# A nanobody against a bacterial DUF1937 domain-containing protein

Target sequence: MISKKIYLASPYSAINPAIREARHLSVCRKAGELMRAGYIVFSPIAHSHPIAEVCELPKDWEFWKKYDKTFIDWCDELWILMLPGWKTSKGVSAEVELAMALGKFIKHIPRG

Starting nanobody, numbered sequentially along the chain: EVQLVESGGGLVQAGGSLRLSCVASGIIFDDRQFAWYRQPPGNERDWVATIWEDKTTYADSVKGRFTVSRDNAKNTLYLQMNSLEPEDTATYYCWDFNNKIWGQGTLVTVSS

Modelled complex:
Amino acid sequence: MISKKIYLASPYSAINPAIREARHLSVCRKAGELMRAGYIVFSPIAHSHPIAEVCELPKDWEFWKKYDKTFIDWCDELWILMLPGWKTSKGVSAEVELAMALGKFIKHIPRG
Amino acid sequence: EVQLVESGGGLVQAGGSLRLSCVASGIIFDDRQFAWYRQPPGNERDWVATIWEDKTTYADSVKGRFTVSRDNAKNTLYLQMNSLEPEDTATYYCWDFNNKIWGQGTLVTVSS
């Protein structure tokens, strides 16, 4: 049986690093919940945040967009985690626009 | 039962305009994801435009010339096509991402 592949989009960027860390932890918790439910989940934030912190990599869209594009193309659906700020997130908006162009189903999910 | 019915196609001279309609029955139109696709004679269906909530995206070949919109009171999706070119000749289909159904198609022929 083939499990559904989910790109889990969520807001990340903020001037306050404590907000960035809280957003990272929130999406990690949601991703784990979905993994337990049987989904194959990729969260770009869960992936990029620890790598960028440990390796001092850029945190901007220009550096990470090729990875995000690759996994959006890979996914079956793009799900938006509705953390505060999701409607105004430039990263989430860019990911949604690409998913729309690639014919991916998009839905909202609650933060929980 | 859920149905999508396209209309408004026809023969038009290059440089002209047409407005296509897609009427949905048995569907609540709010916050639904729909797209227009087109199938040129002898070719595969190509993506044209997608609408999700208040967001729209377009294929590069139609950007600036085509506009997708919807009227929730009439359960109708529209495609306004301006500055039509012979390369826009195709059968145009609407697609409902939520119910995974196609309409029957409406033929647009653009003559030089």

Every complex here is a computer model, so structures and binding outcomes alike are predictions rather than measurements.

## The CDR2 and CDR3 contacts

Does I51V/T57S/F97L/N98Q hurt binding, given that the binder's I51 grazes the target's M100, T57 rests on it, F97 covers the target's G103, K104 and F105, and N98 lies against F105?

Yes, predicted binding suffers, and the starting design remains the parent sequence. The variant has no reliably modelled placement, so its contacts cannot explain the loss.

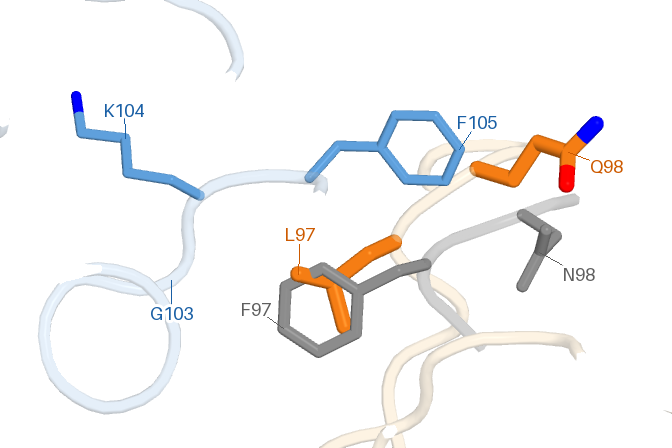
F97L and N98Q beside the target's G103, K104 and F105, with old side chains gray, new ones orange and target residues blue. Here and below, any dashes link polar atoms that lie close in one sampled model; the text goes by what most predictions agree on, which may be fewer bonds.

How does predicted affinity change with E53D/T56N/F97N/N98Q, where the binder's E53 hydrogen-bonds to the target's H108, T56 brushes M100, and F97 and N98 share F105?

It falls. The shorter D53 hardly reaches H108, N97 trades aromatic packing for a hydrogen bond to the G103 backbone, and the binder's Q33 loses its bond to the target's I106 backbone. Together these losses probably outweigh the new bond.

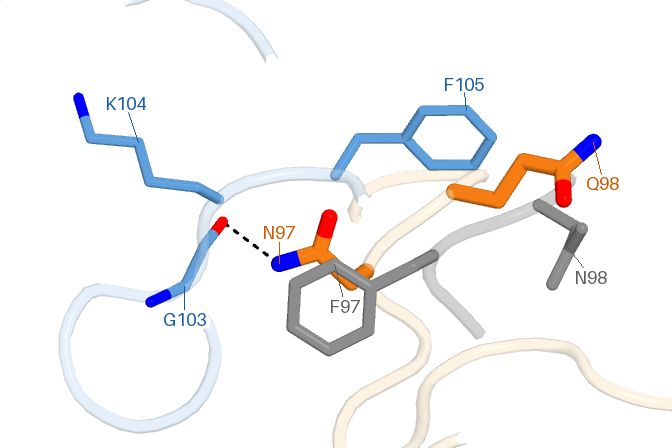
F97N and N98Q next to the target's G103, K104 and F105.

Does W52L/K55H/T56K/T57V do anything to binding? The binder's W52 spans the target's I80, V96, M100, I106 and H108, K55 touches V96 and M100, T56 skims M100, and T57 leans on it.

Yes, it greatly strengthens predicted binding, and this becomes the parent sequence. L52 keeps to M100 and I106, while K56 still only skims M100. H55 lies along the target helix at S93, V96, E97 and M100 and hydrogen-bonds to E97, and V57 meets E97, M100 and A101. The binder's T50 and E53 lose their hydrogen bonds to the M100 backbone and H108. A smaller residue at 52 may let CDR2 settle against the helix, though no substitution can be credited alone.

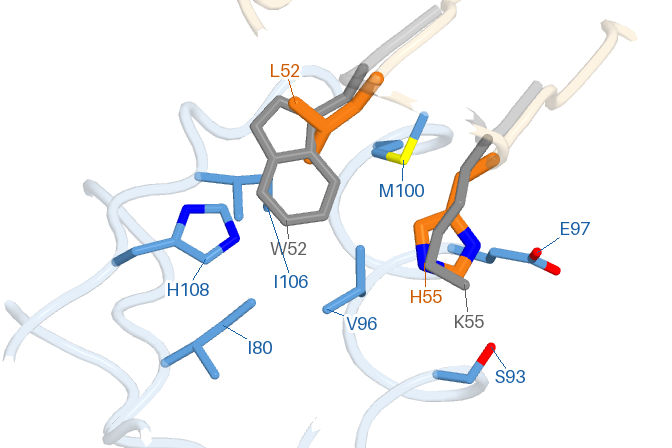
W52L and K55H among the target's I80, S93, V96, E97, M100, I106 and H108.

## CDR1 and the loop around the target's F105

What happens to binding with F29I/F34L/F97Y, when the binder's F29 and F34 make no lasting target contact and F97 sits on the target's G103 and F105?

It is predicted to improve, and all three substitutions join the parent sequence. Y97 touches the same residues, and I29 and L34 stay out of the interface, so the contacts leave the gain unexplained.

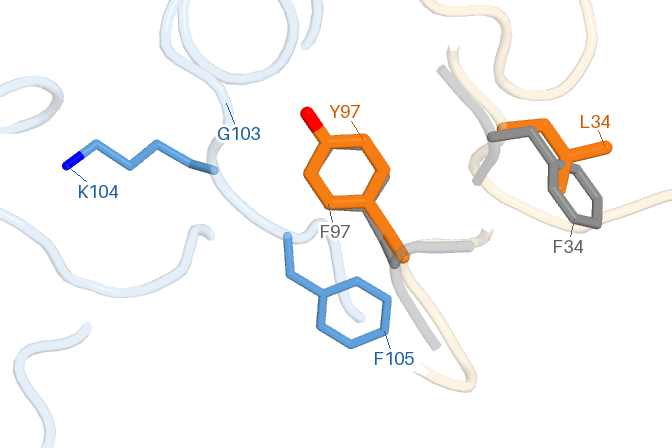
F97Y and F34L, shown with the target's G103, K104 and F105.

Does L52Y/Y97R/N98F favour or disfavour binding? The binder's L52 contacts the target's M100 and I106, Y97 contacts G103 and F105, and N98 contacts F105.

It disfavours binding in the model. Yet Y52 adds V96 and a hydrogen bond to H108, R97 bonds to the G103 backbone, and both R97 and F98 touch F105. Extra contacts evidently need not help. Renewed bulk at 52 or the loss of the ring at 97 may be the cost.

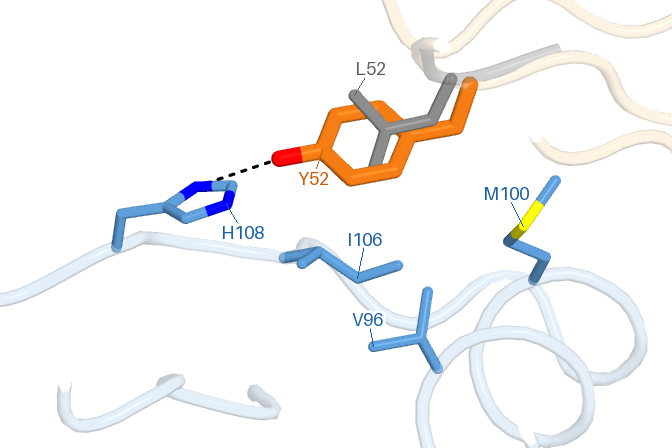
L52Y amid the target's V96, M100, I106 and H108.

## The helix face and its neighbouring loop

Before T50S/E53P/V57I/N98K goes on an order sheet, does it hurt binding? The binder's T50 rests on the target's M100, E53 grazes H108, V57 covers E97, M100 and A101, and N98 meets F105.

Yes, binding is expected to suffer. The nanobody shifts, I57 retains only E97, and P53 has no stable contact. The binder's Y37 gains hydrogen bonds to the target backbone at M100, A101 and G103, but Q33 loses its bond to K104, L52 leaves I106, and H55 leaves S93. The new position seems a poorer fit.

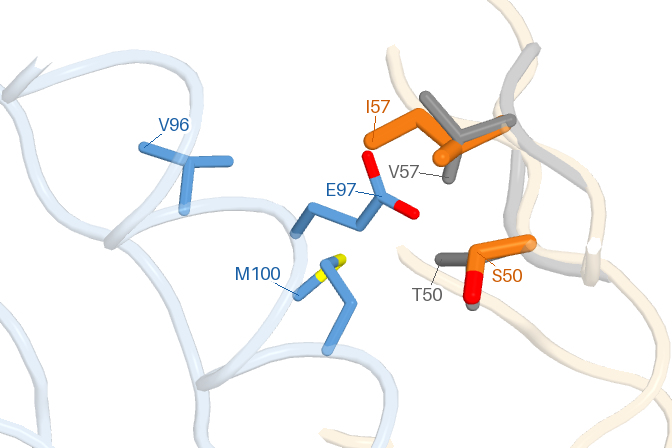
V57I and T50S near the target's V96, E97 and M100, with the old binder overlaid on the new pose.

What is the change in predicted affinity from E53Q/H55N/V57F? The binder's E53 brushes the target's H108, H55 lines the helix and bonds to E97, and V57 sits beside it on E97, M100 and A101.

It falls sharply. Q53 and N55 hold no lasting contact, and F57 touches only M100. The nanobody moves again, gaining the same Y37 backbone bonds while Q33 releases the target's K104 and L52 leaves M100. Losing the hold on the helix is a likely cause.

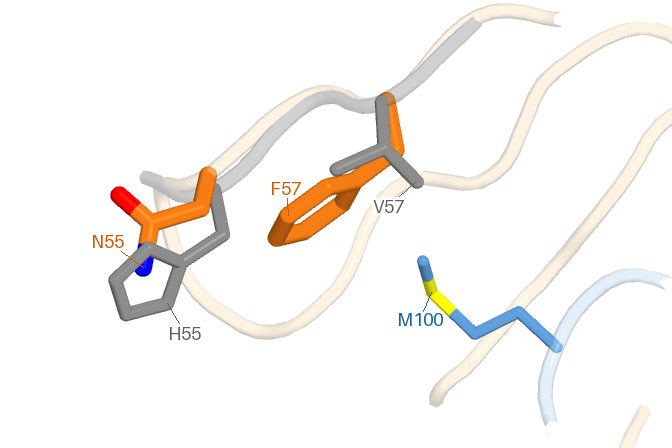
H55N and V57F by the target's M100, with the old binder superimposed on the new pose.

Does T50S/L52V/Y97F/N98K affect binding at all, with the binder's T50 on the target's M100, L52 on M100 and I106, Y97 on G103 and F105, and N98 on F105?

Yes, it weakens predicted binding. F97 and K98 preserve the old contacts, but S50 scarcely reaches M100 and V52 no longer reaches I106. Trimming both side chains probably loosens the packing on this nonpolar patch.

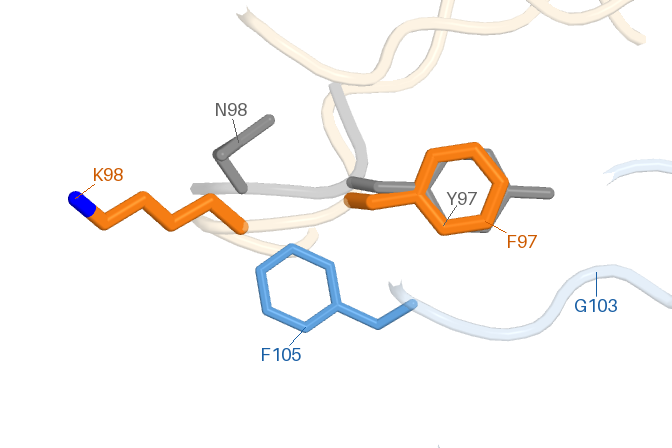
Y97F and N98K against the target's G103 and F105.

## The target's exposed backbone and E97

What happens to binding if we take Q33T/T50I/V57W/N98V? The binder's Q33 hydrogen-bonds to the target backbone at K104 and I106, T50 and V57 share M100, and N98 touches F105.

Predicted binding gets much weaker, and the model finds no dependable arrangement. Threonine is probably too short to replace glutamine's backbone bonds, and tryptophan may crowd the helix, but neither idea is tested separately.

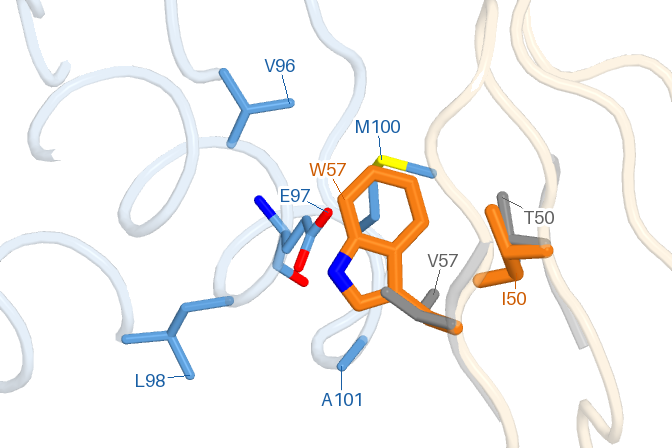
V57W and T50I near the target's E97, M100 and A101, with the variant overlaid on the earlier design's pose.

Is D30E/D31N/R32L/H55K favourable or unfavourable for binding, given that the binder's D30, D31 and R32 have no steady partner and H55 lies on the target helix, bonded to E97?

It is neither, as predicted binding stays about level, and the parent sequence is kept. The CDR1 substitutions add no lasting contact. K55 packs on S93, V96 and M100, hydrogen-bonds to S93 and forms a salt bridge with E97. The starting lysine makes neither bond, which suggests that the surrounding residues determine how well position 55 meets the helix.

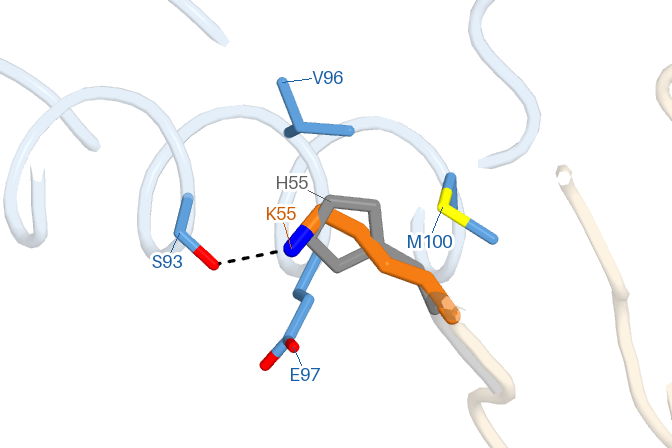
H55K alongside the target's S93, V96, E97 and M100.

## The patch around the target's M100

Would ordering T50F/L52F/H55R mean a loss of binding? The binder's T50, L52 and H55 all touch the target's M100, with L52 also on I106 and H55 bonded to E97.

Yes, predicted binding suffers badly, and no trustworthy pose emerges. Arginine could in principle pair with E97 as lysine does, so crowding by two new rings near M100 is a plausible, unconfirmed explanation.

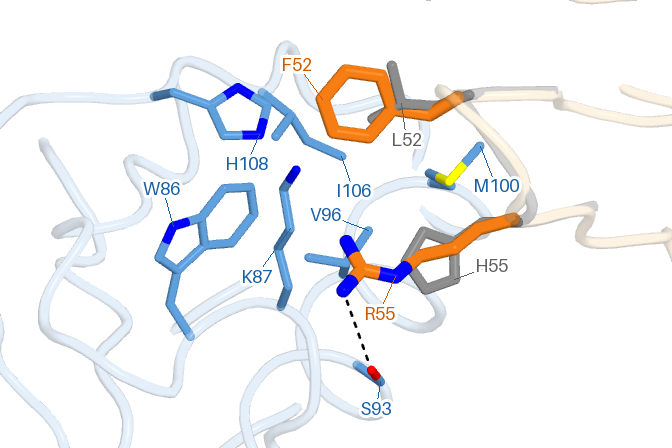
H55R and L52F with the target's S93, V96, M100, I106 and H108.

Which way does predicted affinity move with T50Y/V57L/N98S, where the binder's T50 meets the target's M100, V57 meets E97, M100 and A101, and N98 meets F105?

It drops steeply. The model cannot place this variant with confidence, so its contacts are unknown. Larger side chains at both 50 and 57 may hold the nanobody away from the helix.

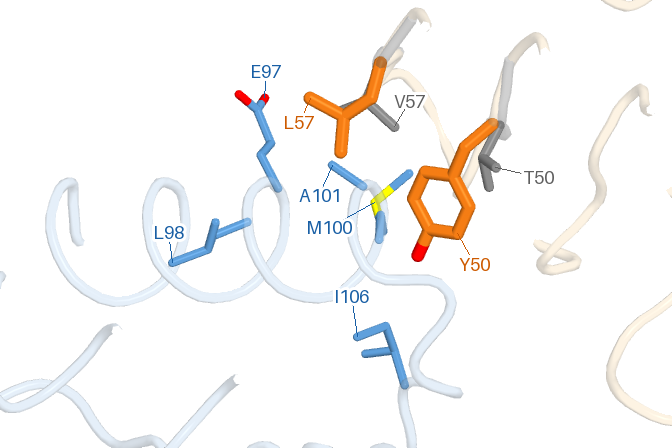
V57L and T50Y near the target's E97, M100, A101 and I106, with the variant superimposed on the earlier design's pose.

Does Q33I/T50V/E53N/Y97F make any difference to binding? The binder's Q33 bonds to the target's K104 and I106 backbone, T50 touches M100, E53 skims H108, and Y97 lies on G103 and F105.

Yes, it weakens predicted binding greatly, leaving the pose uncertain. F97 is compatible with a defined pose in earlier steps, so Q33I is a likelier suspect: an isoleucine side chain cannot form hydrogen bonds.

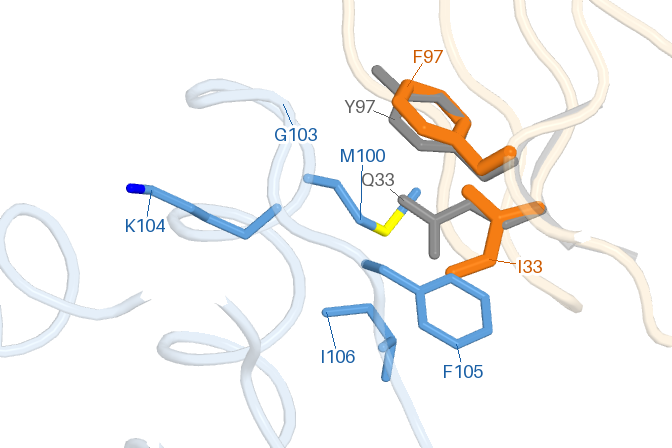
Q33I and Y97F by the target's K104, F105 and I106, with the variant laid over the earlier design's pose.

What becomes of binding with T50R/H55F/Y97R/N98Q, when the binder's T50 rests on the target's M100, H55 bonds to E97, and Y97 and N98 share F105?

It gets far weaker in the prediction. R50 bonds to the backbone of M100 and A101, and R97 to that of G103. F55 keeps the helix packing but cannot hydrogen-bond to E97. That loss, along with the cost of partly burying charged arginines, may outweigh the added bonds.

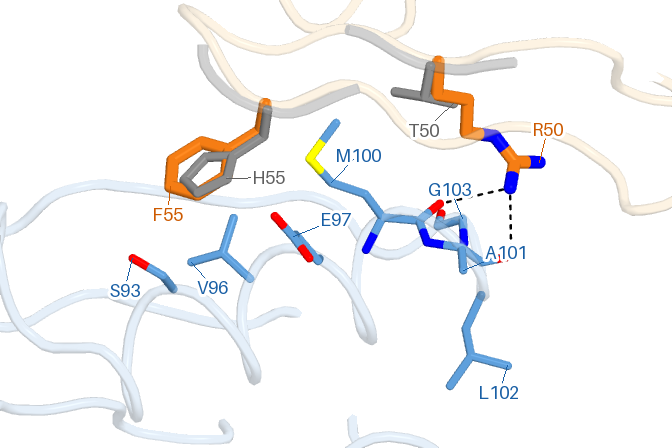
H55F and T50R along the target's S93, V96, E97, M100 and A101.

Does T50G/I51S/L52P/Y97L work for or against binding? The binder's T50 and L52 press on the target's M100, I51 grazes it, L52 also reaches I106, and Y97 covers G103 and F105.

It works strongly against predicted binding, with no convincing complex to inspect. Glycine and proline may disturb the strand leading into CDR2, as well as stripping away side chains that cover M100.

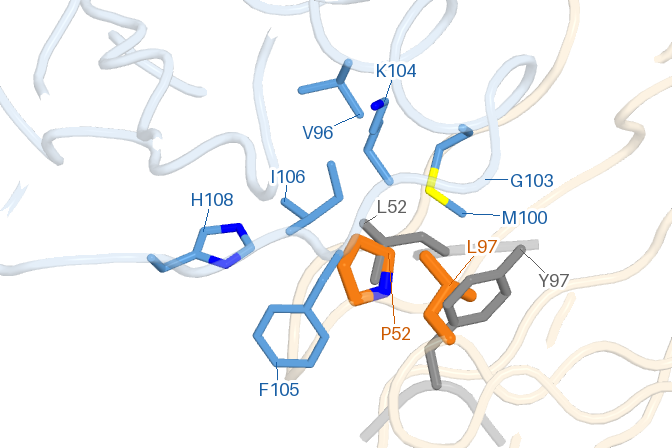
Y97L and L52P with the target's M100, G103, F105 and I106.

Before ordering T50K/I51L/L52V/V57P, should we expect it to hurt binding? The binder's T50, L52 and V57 surround the target's M100, which I51 only brushes.

Yes, predicted binding suffers severely, and the placement is unresolved. A charge beside the methionine and a proline that constrains the backbone are both possible causes.

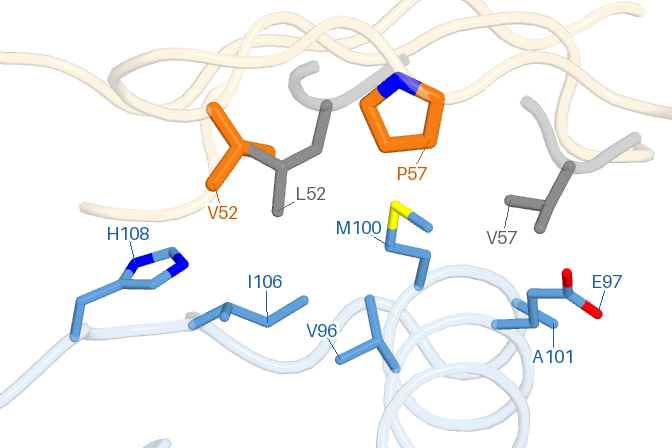
L52V and V57P near the target's V96, E97, M100, A101 and I106.

## What this target wants from a binder

The best design carries F29I/F34L/W52L/K55H/T56K/T57V/F97Y. It is predicted to bind far better than the starting nanobody, with a confidently modelled interface.

Its sequence: EVQLVESGGGLVQAGGSLRLSCVASGIIIDDRQLAWYRQPPGNERDWVATILEDHKVYADSVKGRFTVSRDNAKNTLYLQMNSLEPEDTATYYCWDYNNKIWGQGTLVTVSS

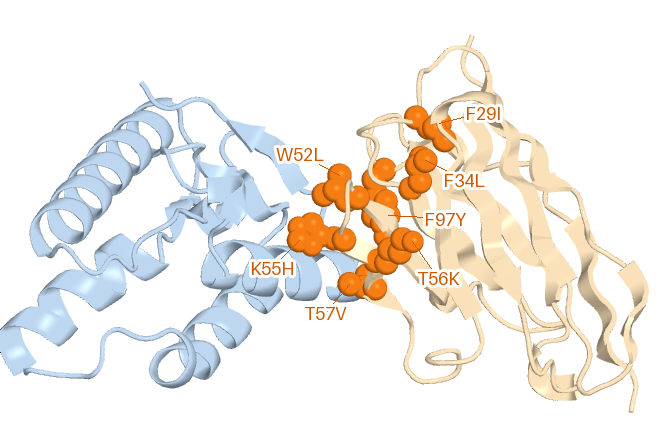
The whole final complex, with the target pale blue, the binder pale orange and side chains that differ from the start as orange spheres.

The predictions favour compact side chains around the target's M100: threonine at binder position 50, leucine at 52 reaching to I106, and valine at 57, with framework W47 on the target's A101. Position 55 suits a residue that lies along the helix and donates a hydrogen bond to E97, either histidine or lysine. They also favour the binder's Q33 against the target's K104 and I106 backbone, and an aromatic ring at 97, with N98 beside it, on the G103 to F105 loop.

The models argue against bulky rings at 50, 52 and 57, against trimming or adding proline to the M100 contacts, and against exchanging established packing for extra hydrogen bonds. Every variant that replaces the binder's T50 or Q33 fares worse. Because substitutions always come in groups, these preferences are inferences about each position.